User: What chemical problem does this site on Flavobacterium arginyl-tRNA synthetase pose for a 67-residue minibinder?

Target: MLFNTTYVDNAITREINTLLGKPYSFLKAIQLKGTGSHRMMIEEVSPHFRNVLNTNSDINYANIELRPKGIILHINKGLQNYSWIIPYFKLALFQSETLSIHADGMFIKFRNNQYVRKNYSFLAKILRLKEQFIQSDYVNISNT

Starting binder: SNYPPEELEMRAIVAELDRRSKHAFKSGRMTPRMAEITAFAVAMLKKLEDGVPMSEAEVQRLREYGA

Reply: A binder must cover a greasy patch while satisfying polar groups beside it. The target offers Phe26, Ala29 and Ile30 on a helix, loop backbone at Thr35 and Gly36, and polar side chains such as His38 and Asn63. All structures and binding changes here are computed predictions, not observations. Each design alters the best binder so far, called the parent.

User: What happens with alanine in place of Phe25, isoleucine in place of Thr31 and arginine in place of Ala35?

Reply: Computed binding goes down sharply. In the parent, Phe25 on the first helix lies against target Tyr24, Ser25, Phe26 and Ala29. Thr31, in the following loop, meets target His38, and Ala35, on the second helix, meets target Lys33. The new design cannot be placed reliably, and any of the changes could be responsible.

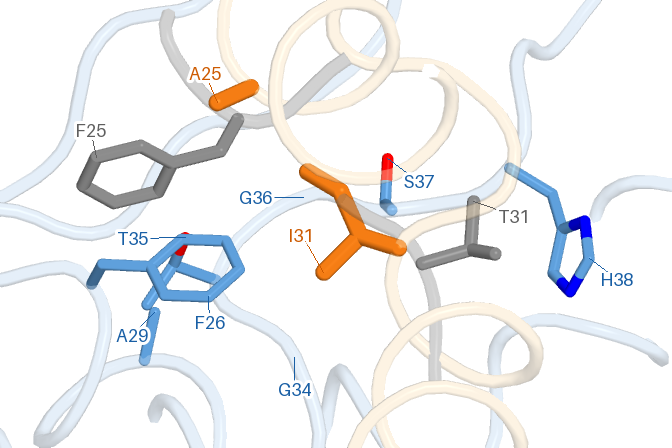
Alanine in place of Phe25 and isoleucine in place of Thr31, old side chains gray and new orange, with target Phe26, Ala29 and His38 in blue. These views use one predicted model apiece and draw its polar contacts as dashes; only those that persist from model to model count as bonds in the text.

User: And isoleucine in place of Phe25, asparagine in place of Gly28 and lysine in place of Ala39?

Reply: That design is far inferior by the score, and its position is uncertain. The parent's Gly28 backbone hydrogen-bonds to target Asn63, while Ala39 grazes target Ile30. Losing the ring, restricting the loop or putting charge beside a hydrophobic residue might each hurt.

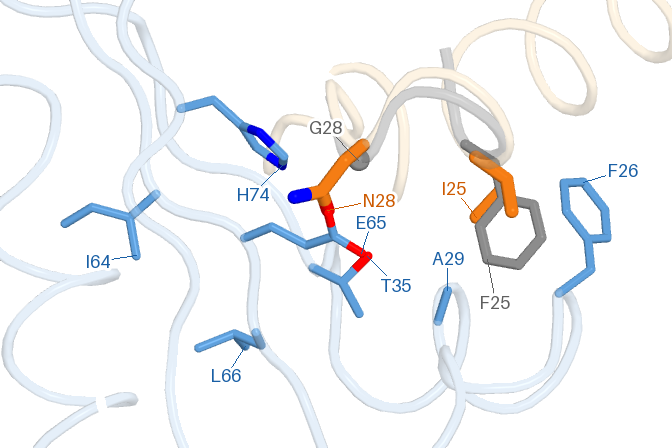
Isoleucine in place of Phe25 and asparagine in place of Gly28, with target Phe26, Ala29 and Glu65.

User: What about leucine in place of Phe25, alone?

Reply: Computed binding drops steeply, leaving no dependable bound structure. Leucine is hydrophobic too, so greasiness seems insufficient: the target surface from Tyr24 to Ala29 probably suits a flat ring.

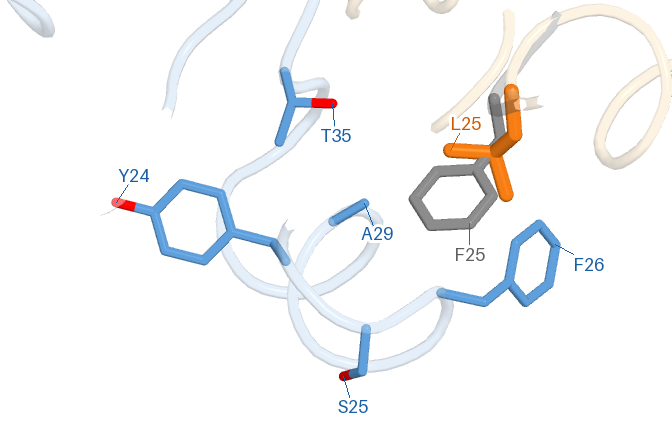
Leucine in place of Phe25, with target Tyr24, Phe26 and Ala29.

User: Isoleucine in place of Met30, with glutamine in place of Pro32?

Reply: By the score, this is much inferior. The parent's loop residue Met30 rests on target Phe26, Ala29 and Gly34 and pairs backbones with target Thr35 and Gly36; Pro32 only brushes the surface. A branched side chain may disturb that pairing, but the new contacts are uncertain and the changes are not separated.

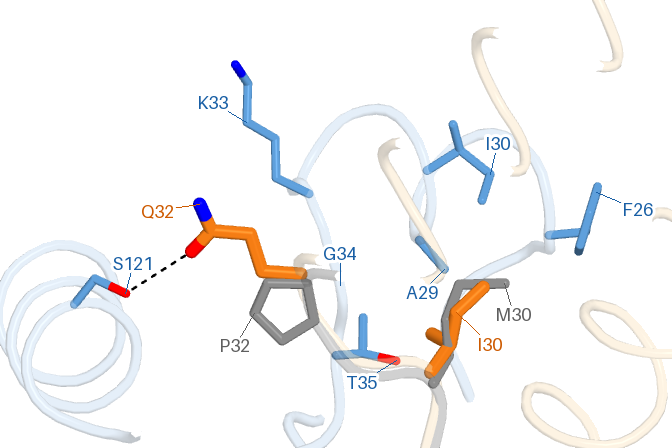
Isoleucine in place of Met30 and glutamine in place of Pro32, with target Phe26, Ala29 and Lys33.

User: How about glutamine in place of Arg29 and histidine in place of Met30?

Reply: Computed binding falls a long way. The binder loop gives up both an arginine that hydrogen-bonds to target Asn76 and its flexible, nonpolar methionine. No trustworthy arrangement emerges to show which matters more.

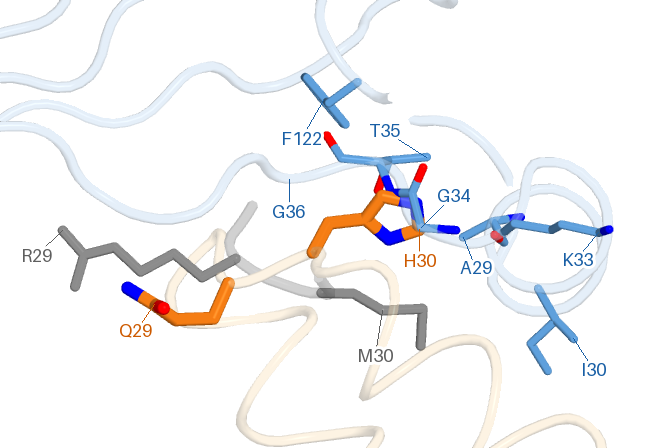
Glutamine in place of Arg29 and histidine in place of Met30, with target Ala29, Thr35 and Gly36.

User: Leucine in place of Phe25, lysine in place of Arg29 and isoleucine in place of Pro32?

Reply: The result is far inferior by the score, with no reliable placement. The leucine already causes a large loss alone, so this says little about its companions, except that they do not rescue it.

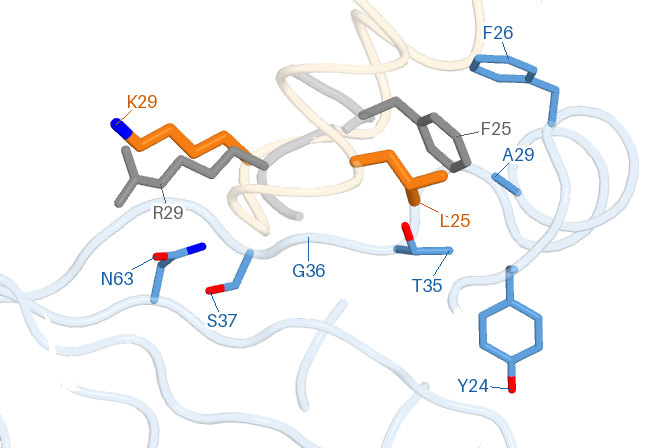
Leucine in place of Phe25 and lysine in place of Arg29, with target Phe26, Thr35 and Asn63.

User: What does serine in place of Phe25 do?

Reply: It sends computed binding far down. The new contacts are unresolved, but a small polar side chain presumably cannot cover target Phe26 and Ala29 as the ring does.

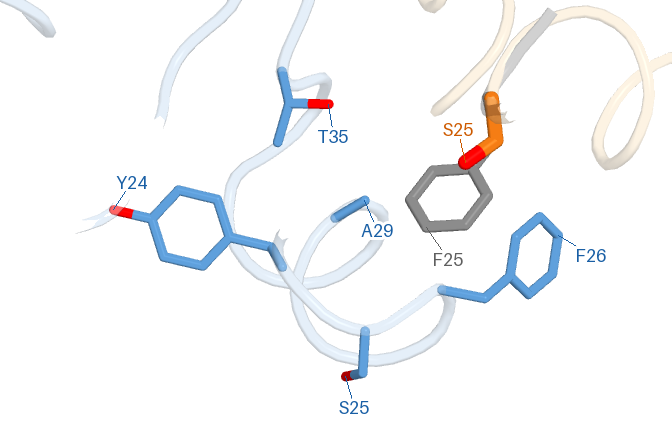
Serine in place of Phe25, with target Tyr24, Phe26 and Ala29.

User: And proline in place of Val59, with arginine in place of Glu64?

Reply: Computed binding goes up, and this design becomes the parent. Both positions lie on the binder's third helix, without lasting target contact before or after, so the contacts do not explain the gain.

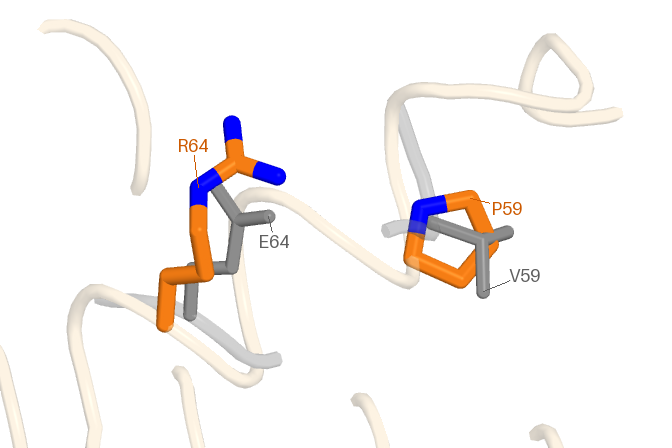
Proline in place of Val59 and arginine in place of Glu64, with no target residue close enough to draw.

User: Isoleucine in place of Ala39?

Reply: It is much inferior to the new parent by the score. Isoleucine, on the second helix, settles against target Ile30, which alanine only grazes, but binder Ser21 loses its contact with target Phe26. The added bulk may shift the binder, gaining one contact at another's expense.

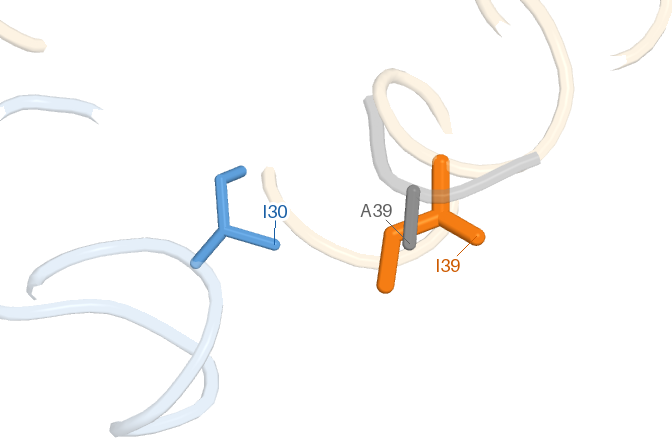
Isoleucine in place of Ala39, with target Ile30.

User: What about tyrosine in place of Asp18 and leucine in place of Thr38?

Reply: Computed binding goes down heavily. Tyrosine on the first helix leans on target Phe26, which aspartate hardly reaches, and leucine keeps threonine's contacts with target Phe26 and Ile30. However, binder Met30 comes away from target Ala29. Perhaps one or both larger side chains crowd the patch.

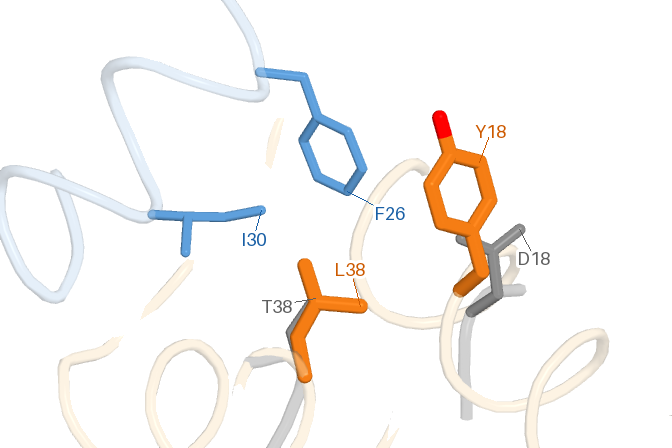
Tyrosine in place of Asp18 and leucine in place of Thr38, with target Phe26 and Ile30.

User: Alanine in place of Arg29 and asparagine in place of Thr31?

Reply: This pair is far inferior by the score. In this parent, Arg29 hydrogen-bonds to target Asn63 and Asn76; alanine merely rests against target Thr35 and Glu65. Asparagine still meets target His38, but binder Phe25 and Met30 both lose target Ala29, suggesting that the loop helps seat its hydrophobic neighbors.

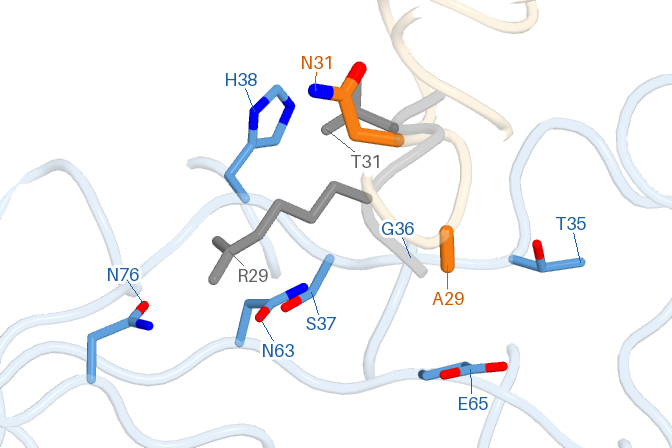
Alanine in place of Arg29 and asparagine in place of Thr31, with target His38, Asn63 and Asn76.

User: How about tryptophan in place of Ser21, histidine in place of Gly28 and glutamine in place of Thr31?

Reply: Computed binding drops greatly. The parent's small residues meet target Phe26, Asn63 and His38, respectively. Every replacement is larger, so crowding is plausible, though the predicted complex is too uncertain to confirm it.

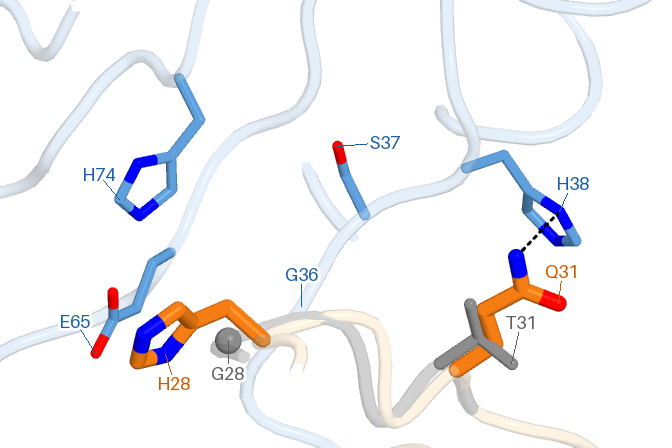
Histidine in place of Gly28 and glutamine in place of Thr31, with target His38, Glu65 and His74.

User: Valine in place of Lys22, with threonine in place of Met30?

Reply: By the score, the design is far inferior. The binder sits differently: valine on the first helix retains lysine's contact with target Phe26, but threonine holds neither methionine's packing nor its backbone hydrogen bonds. Those bonds may depend on a side chain that anchors the loop, although valine could contribute to the shift.

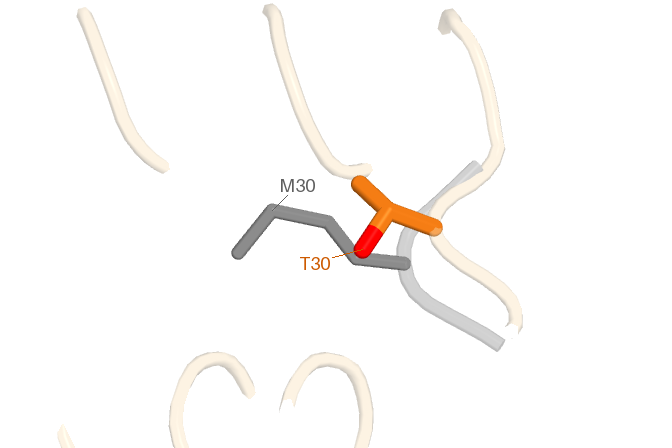
Threonine in place of Met30, with the parent overlaid on the new pose and no target residue close enough to draw.

User: And aspartate in place of Thr38?

Reply: Computed binding goes down steeply, with no credible placement. Threonine on the second helix sits against target Phe26 and Ile30. Aspartate lacks its methyl group and would likely pay to shed water against these nonpolar residues.

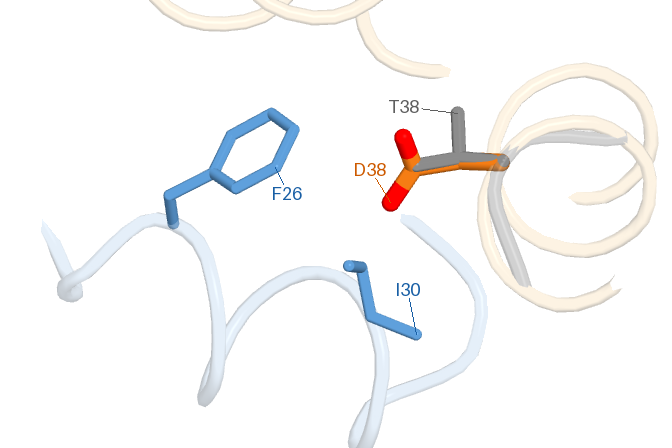
Aspartate in place of Thr38, with target Phe26 and Ile30.

User: What about tyrosine in place of Phe25?

Reply: This is superior by the score and is carried forward. Tyrosine preserves the packing against target Tyr24, Ser25, Phe26 and Ala29, and adds hydrogen bonds to the backbone of target Tyr24 and Phe26. The gain probably comes from supplying a hydroxyl while keeping the flat ring.

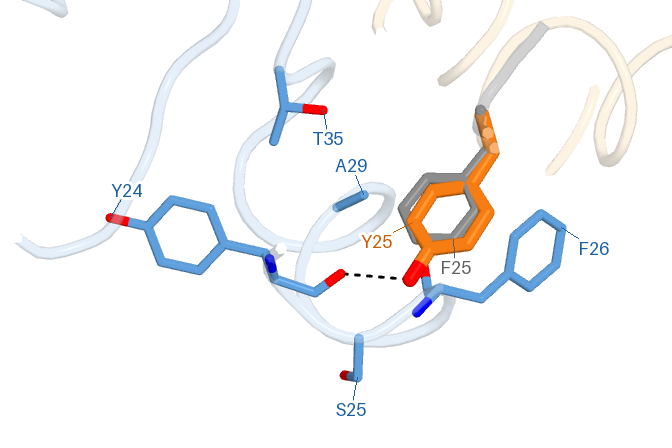
Tyrosine in place of Phe25, with target Tyr24, Ser25, Phe26 and Ala29.

User: Tyrosine in place of Ala35?

Reply: Computed binding falls sharply, and the binder has no well-defined position. Alanine fits against target Lys33, apparently with little room to spare, which would also fit the earlier design carrying arginine here.

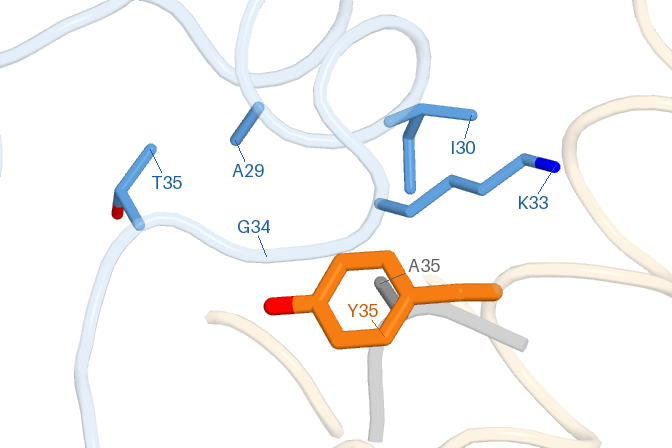
Tyrosine in place of Ala35, with target Ile30, Lys33 and Gly34.

User: Tyrosine in place of Met30, asparagine in place of Thr31 and tryptophan in place of Ala35?

Reply: That combination is much inferior by the score. Large rings arrive where the parent fits against target Phe26, Ala29 and Lys33, and the partner of target His38 changes too. Crowding seems likely, but the new contacts cannot be read reliably.

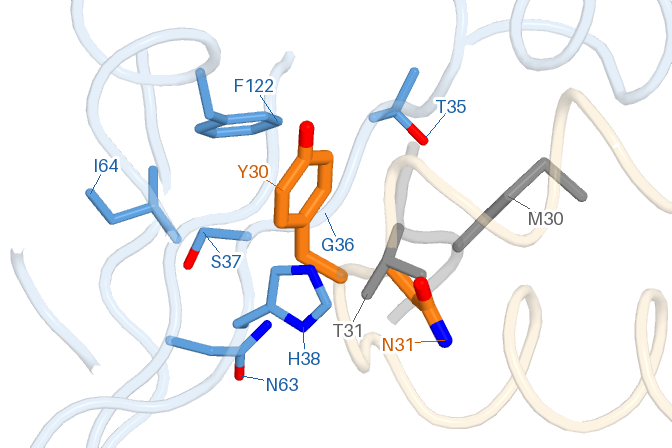
Tyrosine in place of Met30 and asparagine in place of Thr31, with target Thr35, Gly36 and His38.

User: How about histidine in place of Tyr25, threonine in place of Ser27 and glutamine in place of Ala67?

Reply: Computed binding goes up, and all three changes enter the parent. Histidine keeps the hydrogen bond to target Tyr24's backbone and lies against target Ser25, Phe26 and Ala29, but loses tyrosine's packing on Tyr24 and its bond to Phe26. Binder position 27 skims target His74 either way, and terminal position 67 has no persistent contact. These contacts neither explain the gain nor single out a change.

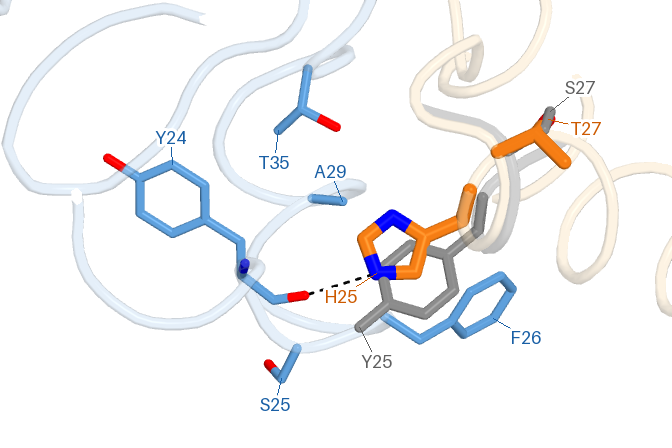
Histidine in place of Tyr25 and threonine in place of Ser27, with target Tyr24, Phe26 and Ala29.

User: And proline in place of Asn2?

Reply: Computed binding is essentially level, so the parent stays. Neither residue, near the binder's amino terminus, steadily engages the target.

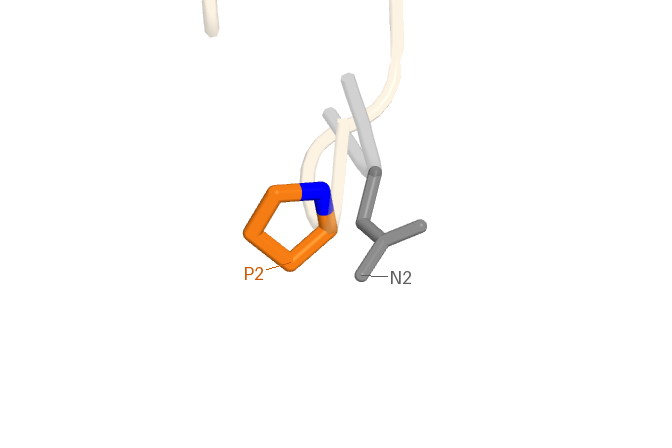
Proline in place of Asn2, with no target residue close enough to draw.

User: Which design is best overall?

Reply: The binder carrying His25, Thr27, Pro59, Arg64 and Gln67. Its computed binding is far above the start's, and its interface is confidently predicted.

Its sequence is: SNYPPEELEMRAIVAELDRRSKHAHKTGRMTPRMAEITAFAVAMLKKLEDGVPMSEAEPQRLRRYGQ

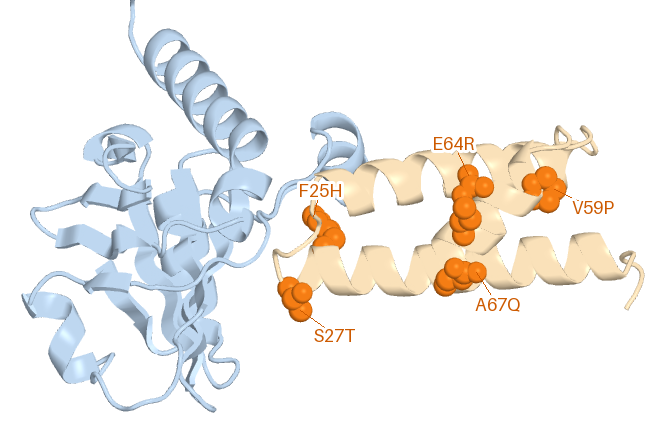
The whole final complex, target pale blue and binder pale orange, with side chains that differ from the start as orange spheres.

User: What does this target want from a binder?

Reply: The predictions favor an aromatic ring at binder position 25, preferably one that can hydrogen-bond to target Tyr24's backbone. They favor keeping Met30 against target Phe26 and Ala29, with its backbone paired to target Thr35 and Gly36. Nearby, Gly28 meets target Asn63, Thr31 target His38, and Pro32 target Phe122. These binder residues are never changed singly, so their individual needs are less certain. The same goes for Arg29, which ends up near the like charge of target Arg39.

Around the hydrophobic patch, the predictions favor compact residues: Ala35, uncharged Thr38 and Ala39 on the binder's second helix, while its Ser21 and Lys22 also cover target Phe26. They disfavor nonaromatic side chains at binder position 25, negative charge at 38 and extra bulk at 35 or 39, even where that bulk adds a contact.